Side-chain swaps in a nanobody directed at a Crenobacter cavernae DNA-binding domain protein

The target was the methylated-DNA-[protein]-cysteine S-methyltransferase DNA binding domain-containing protein of Crenobacter cavernae, possibly just one domain of it. The site combined helical surface with a neighbouring loop. All structures and binding effects described here were computed, and none of the nanobodies was made or assayed.

Target sequence: MTLPNDFTARLAAQLAAVPEGRVVSYGQLSELAGRPRHARHVGQWLKHLPEASGLPWQRVVASDGTIPERGEGRADWQRMLLEEEGVPFKRDGRVDMTLARWIPEG

Starting nanobody (VHH) sequence: QVQLQESGGGLVQAGGSLRLSCAASGITFSNKALAWYRQTPGKQRERIAIIFPGGNIIYVDSVKGRFTISRDDAKNTMYLQMNSLIPEDTAVYYCNLMFFEGGRLIRFWGRGTQVTVSS

Predicted starting complex, target first:
């Protein structure tokens, strides 16, 4: 077992709950899924996410709003997807986390 | 010359199902992203589903669990299966083909097909 099934199930559930037009950070998603300080595992989980999942992986960004340049044009697609959702960006190309960060349940 | 042609639209009762098709000529689907957009009068065009070259799929929340996008690259055709339709799904549905070339996003659009869901 690489990751516990309950953690990955909670990651999937929390990611699925992120509304259109909002984002979370890797660390925030880790906390929401019940394992604080597991941001690296979240990143690895997202990298290998099954195609059939239908999860909104584009809604996960770095805590400072950076969309990392990681392989196969994925950052370009992620930016396009977020722009279409109405996610605000700063002039430097980062997501404006002050405006876009999802605050679940209040 | 690239052309995208949607078909399968029409009038359907709420709770019903419909299957849209999009056929391409002048370009192949391989290594390209395919998407369905919809638009109601007075509103901006909304992407509802996208399928990437690697097969990864994203749905907007309002259609998740009800709509299924698929592609058949051998037939150069994309599909949208729409189940549990509600009146709010009434729109013109557009096929969209996308890829990056030299860092720029290239898009082609179909002409659209009307879907009307009656209560």
């Amino acid at each position: 077992m690489t990751l516990p099934n309950d953690f990955t199930a909670r990651l999937a559930a929390q990611l699925a709950a992120v509304p259109e037009g909002r984002v979370v950070s890797y660390g925030q998603l880790s906390e929401l899924a019940g394992r604080p300080r597991h941001a690296r595992h979240v990143g690895q989980w997202l990298k290998h996410l099954p195609e059939a999942s239908g999860l909104p992986w584009q809604r996960v960004v770095a805590s400072d709003g950076t969309i990392p340049e990681r392989g196969e044009g994925r950052a370009d697609w992620q930016r396009m997807l977020l722009e279409e959702e109405g996610v605000p960006f700063k002039r430097d190309g980062r997501v404006d986390m002050t405006l876009a960060r999802w605050i679940p349940e209040g | 010359q690239v052309q995208l042609q949607e078909s399968g639209g029409g009038l359907v009762q709420a709770g019903g199902s419909l299957r849209l098709s999009c056929a391409a000529s002048g370009i192949t689907f391989s290594n390209k992203a395919l998407a369905w957009y919809r638009q109601t009068p007075g509103k901006q065009r909304e992407r509802i589903a996208i399928i990437f070259p690697g097969g990864n799929i994203i749905y907007v929340d309002s259609v998740k669990g009800r709509f299924t996008i698929s592609r058949d690259d051998a037939k150069n055709t994309m599909y949208l299966q729409m189940n549990s339709l509600i009146p709010e799904d009434t729109a013109v549905y557009y096929c969209n083909l996308m890829f990056f070339e030299g860092g720029r996003l290239i898009r082609f659009w179909g002409r659209g097909t009307q879907v009307t869901v009656s209560s």

Residues were numbered sequentially along each chain, without an antibody numbering scheme. In the starting model, the nanobody's three binding loops (CDR1, CDR2 and CDR3) converged on target Trp77, and CDR2 also reached target Glu51, Trp57 and Leu81. Target Glu84 accepted a hydrogen bond from framework Tyr37 and formed salt bridges with nanobody Arg47 and Arg107. Every swap was made in the nanobody, and each mutant was compared with its parent, the best design up to that point.

1. Phe100→Met altered a CDR3 residue whose ring lay against target Asp76 and Trp77. The swap was expected to hurt binding severely and was dropped. The mutant could not be placed reliably on the target. Methionine is hydrophobic but flexible, and probably could not replace a flat, rigid ring beside the tryptophan.

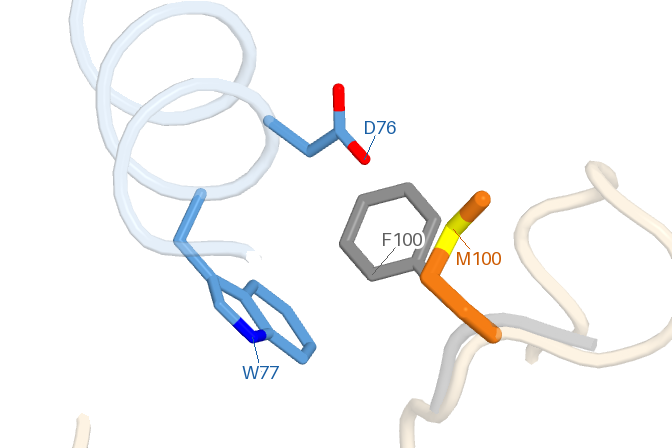
Phe100→Met overlaid on the parent's pose near target Asp76 and Trp77, with the old side chain gray, the new one orange and target residues blue. Throughout, dashed lines are the polar contacts of just the one model drawn; the discussion ignores those that don't recur across predictions.

2. Asn56→Leu, at a CDR2 position that grazed target Pro50, Glu51, Trp57 and Arg74, was combined with Phe100→Tyr beside target Asp76 and Trp77. Predicted binding was essentially unchanged, so the parent stayed. Leu56 rested against target Glu51 and Trp57. Tyr100 kept the ring's contacts, reached target Met80 and hydrogen-bonded to the Asp76 backbone, while nanobody Leu105 moved from target Trp77 to Met80. An aromatic replacement thus seemed tolerable, although the added contacts brought no net gain.

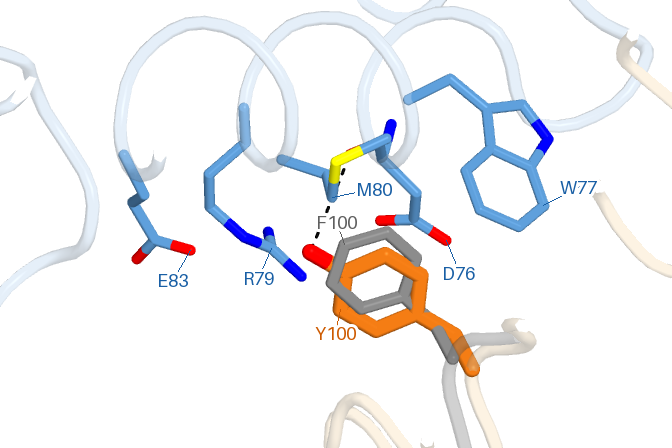
Phe100→Tyr near target Asp76, Trp77 and Met80, with the parent overlaid on the mutant's pose.

3. Gly54→His and Gly55→Lys added side chains at two CDR2 positions that had only brushed target Glu51. The pair was expected neither to help nor to hurt, and was not kept. His54 hydrogen-bonded to target Glu72, and Lys55 lay along Glu51. Exposed polar contacts may do little more than replace interactions with water.

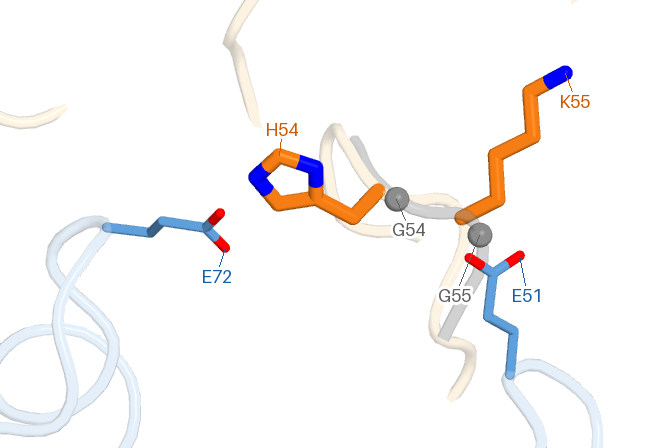
Gly54→His and Gly55→Lys with target Glu51 and Glu72.

4. Phe100→Tyr and Leu105→Tyr changed two CDR3 residues that both contacted target Trp77, the former also meeting Asp76. This mutant was expected to hurt binding badly and was discarded. It gave no dependable model of the complex. Since Tyr100 had been tolerated in mutant 2, crowding by Tyr105 was the likelier cause, although that swap was never examined alone.

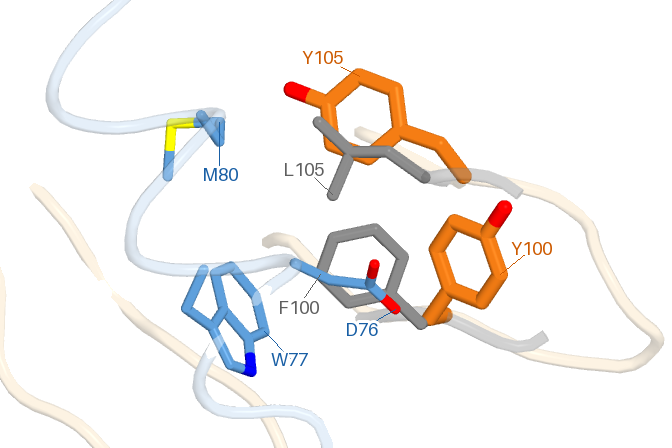
Leu105→Tyr and Phe100→Tyr overlaid on the parent's pose near target Asp76, Trp77 and Met80.

5. Gly54→Glu, at the fringe of target Glu51, was paired with Ile58→Leu, where the isoleucine leaned on target Trp57. Together they were expected to help greatly, and the mutant became the parent. Leu58 spanned target Trp57 and Leu81, nanobody Asn56 gained a hydrogen bond to Trp57, and Glu54 remained peripheral. Leucine branches farther from the backbone than isoleucine and may have fitted this hydrophobic patch better, but the two swaps were not separated here.

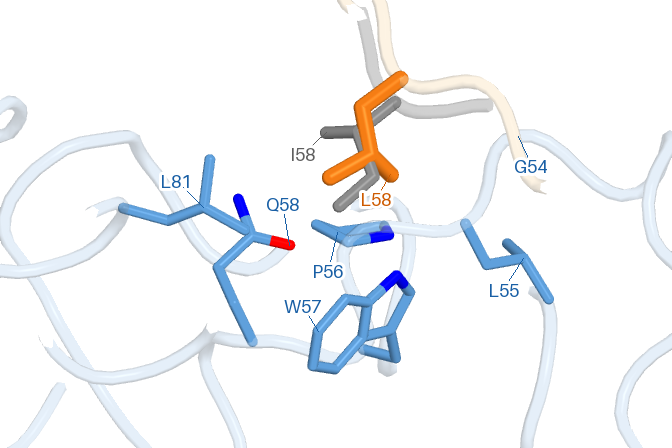
Ile58→Leu with target Trp57, Gln58 and Leu81.

6. Phe52→Leu replaced a CDR2 ring that sat among target Trp57, Trp77 and Leu81. The swap was expected to help and was carried forward. Leu52 lost Leu81 but held both tryptophans, while nanobody Pro53 came against target Trp77 and nanobody Asn56 against target Trp57. The smaller side chain apparently let the surrounding loop settle closer.

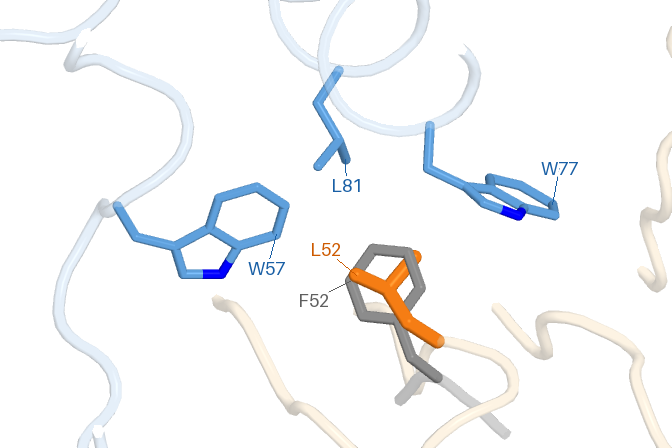
Phe52→Leu with target Trp57, Trp77 and Leu81.

7. Phe100→Met was repeated in the new parent, where the ring still met target Asp76 and Trp77. It was again expected to hurt severely and was rejected. No trustworthy binding mode emerged, suggesting that the gains in CDR2 had not relieved the need for this ring.

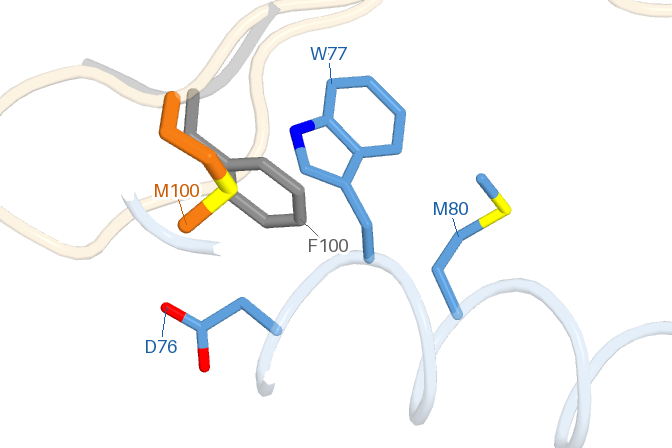
Phe100→Met with target Asp76, Trp77 and Met80.

8. Ala33→Arg enlarged a CDR1 residue in contact with target Trp77, and Arg107→Lys altered a salt-bridge partner of target Glu84. The combination was expected to hurt heavily, and the parent was retained. The mutant's placement was uncertain. Arginine may not have fitted in the space of a methyl group, and lysine may have paired less well with the carboxylate; either could have been responsible.

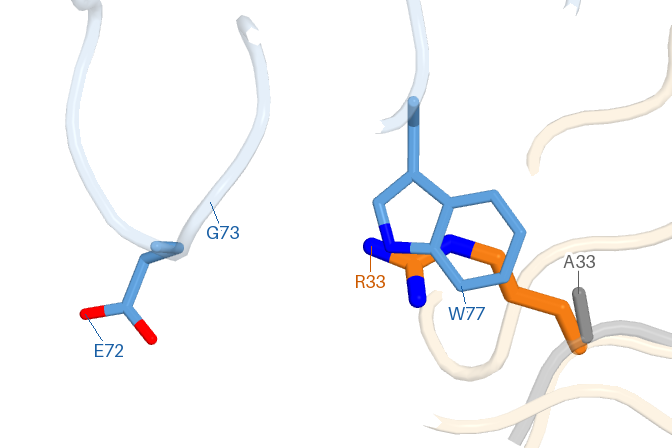
Ala33→Arg overlaid on the parent's pose near target Glu72, Gly73 and Trp77.

9. Arg107→Tyr, made alone, changed the same partner of target Glu84. The swap was expected to hurt a great deal and was not adopted. The complex could not be modelled with confidence. Tyrosine cannot form a salt bridge, and with lysine also part of a poor mutant, the position plausibly needed arginine's reach and forked guanidinium group as well as its charge.

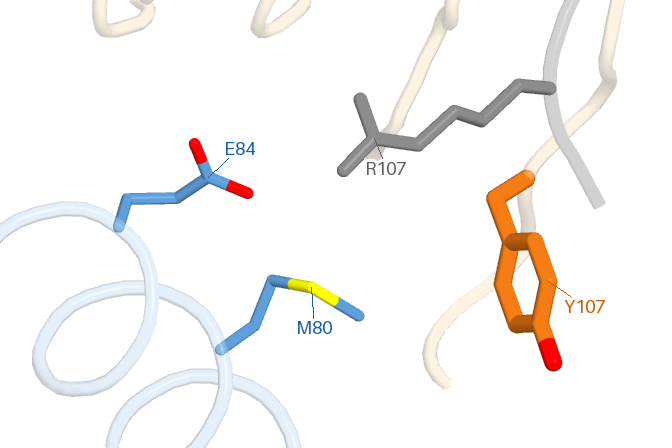
Arg107→Tyr with target Met80 and Glu84.

10. Asn56→Ser shortened a residue that now hydrogen-bonded to the target Glu51 backbone and to Trp57, against which it also rested. No appreciable effect on binding was expected, and Asn56 stayed. Ser56 only skimmed target Glu51, Trp57 and Arg74, implying that the asparagine's hydrogen bonds had contributed little.

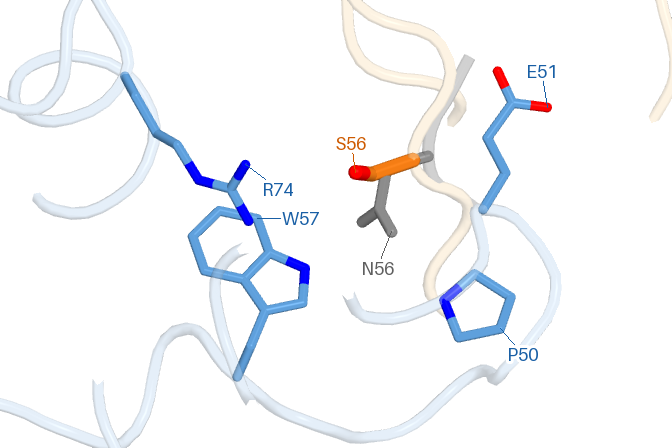
Asn56→Ser with target Pro50, Glu51, Trp57 and Arg74.

11. Glu54→Ser changed a side chain that, in this parent, lay against target Arg74. The swap was expected to be about neutral, so Glu54 remained. Ser54 lost that contact and only grazed target Glu51. This indifference pointed to Leu58 as the more likely source of the gain in mutant 5.

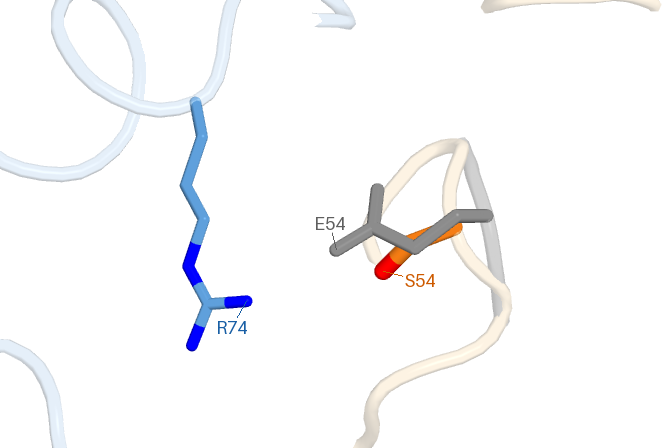
Glu54→Ser with target Arg74.

12. Asn56→Arg, at the residue bonded to target Glu51 and Trp57, was combined with Phe100→Met beside target Asp76 and Trp77. The mutant was expected to hurt binding markedly and was set aside. The nanobody shifted on the target. Arg56 hydrogen-bonded to the target Leu46 backbone and contacted Glu51 and Trp57, but approached the like-charged Arg74. Met100 still touched target Asp76 and Trp77, yet its earlier showings made it the main suspect.

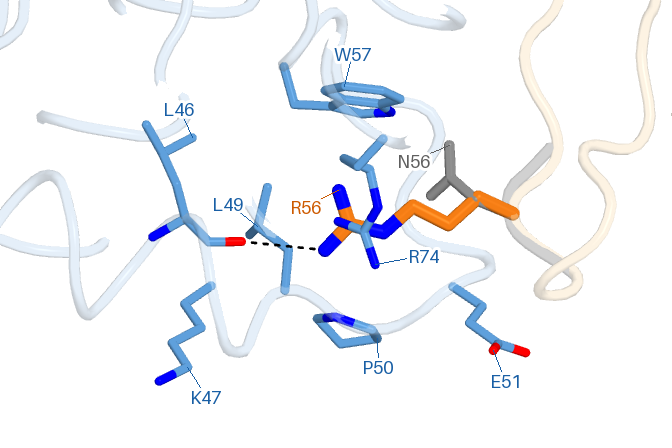
Asn56→Arg with target Leu46, Glu51, Trp57 and Arg74.

13. Asn56→Arg, again replacing the partner of target Glu51 and Trp57, was paired with Phe99→Met, at a CDR3 position that hardly reached target Trp77. This pair was expected to help, and both swaps entered the parent. Arg56 lay against target Trp57 and hydrogen-bonded to the backbone of Leu46 and Lys47, near the end of a helix, where free carbonyls suit a positive donor. That may have outweighed the nearby charge of target Arg74. Met99 remained marginal, making Arg56 the likelier contributor, though neither swap was isolated.

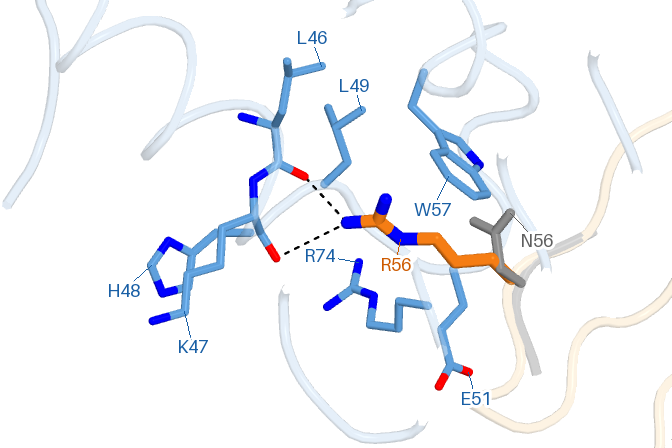
Asn56→Arg with target Leu46, Lys47, Trp57 and Arg74.

14. Leu52→Tyr, between target Trp57 and Trp77, was combined with Gly55→His at the edge of target Glu51. The two were expected to hurt severely and were not retained. No reliable complex was obtained. The earlier benefit of shrinking residue 52 suggested that tyrosine was too large, although losing the flexible glycine could also have mattered.

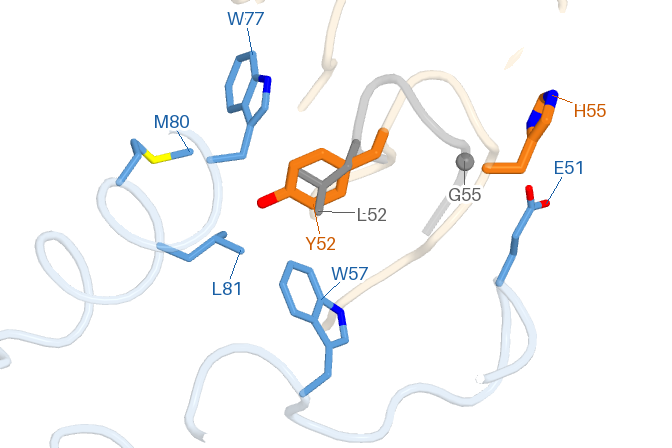
Leu52→Tyr and Gly55→His overlaid on the parent's pose near target Glu51, Trp57 and Trp77.

15. Ile57→Phe changed a residue that made a backbone-to-backbone hydrogen bond with target Glu51, and Leu58→Val shortened the side chain spanning target Trp57 and Leu81. The mutant was expected to hurt, and the parent stood. Phe57 leaned on target Glu51 without the backbone bond. Val58 touched target Trp57 and Gln58 but no longer Leu81, while nanobody Glu54 picked up target Arg74. Either lost interaction could have explained the decline.

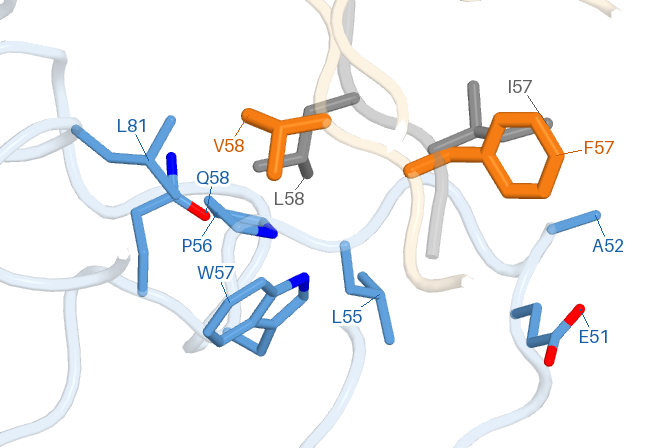
Leu58→Val and Ile57→Phe with target Glu51, Trp57, Gln58 and Leu81.

16. Leu52→Arg and Pro53→Leu altered neighbours that both contacted target Trp77, with Leu52 also meeting Trp57. They were expected to hurt substantially and were dropped. The mutant found no convincing position on the target. A long, charged side chain probably suited the tight hydrophobic space poorly, and removing the proline may have loosened the loop.

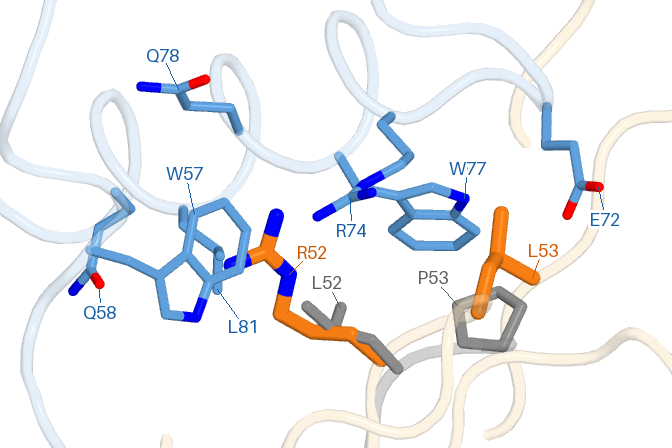
Leu52→Arg and Pro53→Leu overlaid on the parent's pose near target Trp57, Trp77 and Leu81.

17. Pro53→Val, against target Trp77, was made with Gly55→Lys, which stood near target Glu51. This combination was expected to hurt badly, leaving the parent in place. Its binding mode was unresolved. Lys55 had been tolerated in mutant 3, albeit in an earlier parent, so loss of the proline's backbone constraint seemed the more probable cause.

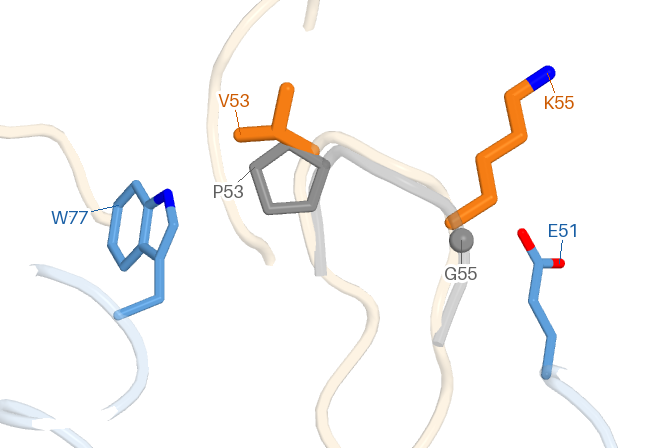
Pro53→Val and Gly55→Lys with target Glu51 and Trp77.

18. Leu52→Tyr was made alone at the residue bridging target Trp57 and Trp77. It was expected to hurt severely and was rejected. Once more the complex could not be modelled reliably, so tyrosine was enough to account for mutant 14. The order of leucine, then phenylalanine, then tyrosine was consistent with limited room between the tryptophans.

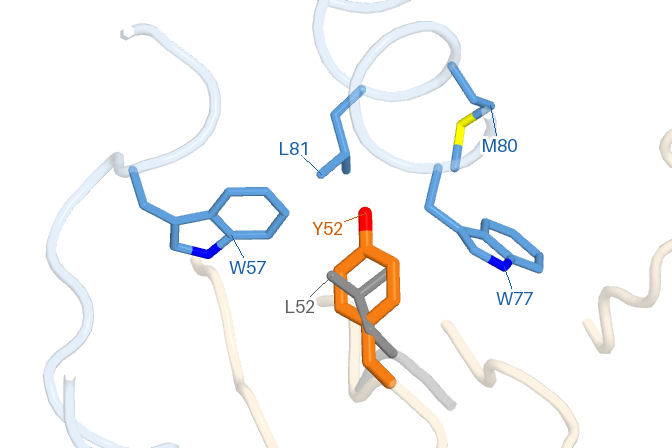
Leu52→Tyr overlaid on the parent's pose near target Trp57, Trp77, Met80 and Leu81.

The best design overall was mutant 13, carrying Phe52→Leu, Gly54→Glu, Asn56→Arg, Ile58→Leu and Phe99→Met. It was predicted to bind far better than the starting nanobody, with a confidently modelled interface.

Final nanobody sequence: QVQLQESGGGLVQAGGSLRLSCAASGITFSNKALAWYRQTPGKQRERIAIILPEGRILYVDSVKGRFTISRDDAKNTMYLQMNSLIPEDTAVYYCNLMMFEGGRLIRFWGRGTQVTVSS

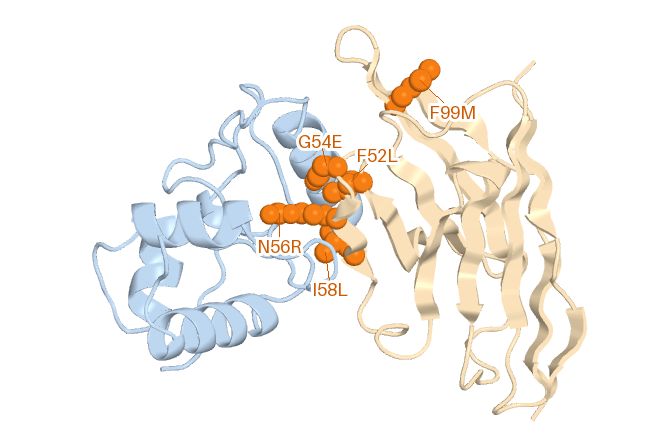
The final complex, with the target pale blue, the nanobody pale orange and the side chains that differ from the start as orange spheres.

The predictions favored a close hydrophobic fit around target Trp57, Trp77 and Leu81. In the nanobody, this meant a compact leucine at 52 between the tryptophans, proline at 53, and a leucine at 58 reaching both target Trp57 and Leu81. Position 100 favored an aromatic ring, with phenylalanine retained and tyrosine apparently tolerated. Nanobody Ala33, Ile50, Met98 and Leu105 completed the hydrophobic surface, although none was varied alone.

Among polar contacts, the predictions favored keeping nanobody Arg107 on target Glu84, alongside the unvaried Tyr37 and Arg47. The best design also had nanobody Arg56 bonded to the backbone of target Leu46 and Lys47, and kept the backbone bond from nanobody Ile57 to target Glu51. Extra polar contacts at nanobody position 54 offered little. The clearest swaps to avoid were methionine at 100 and tyrosine at 52 or 107. Paired swaps also argued, less firmly, against enlarging 33 or 105, placing arginine at 52, shortening 58 or replacing Pro53.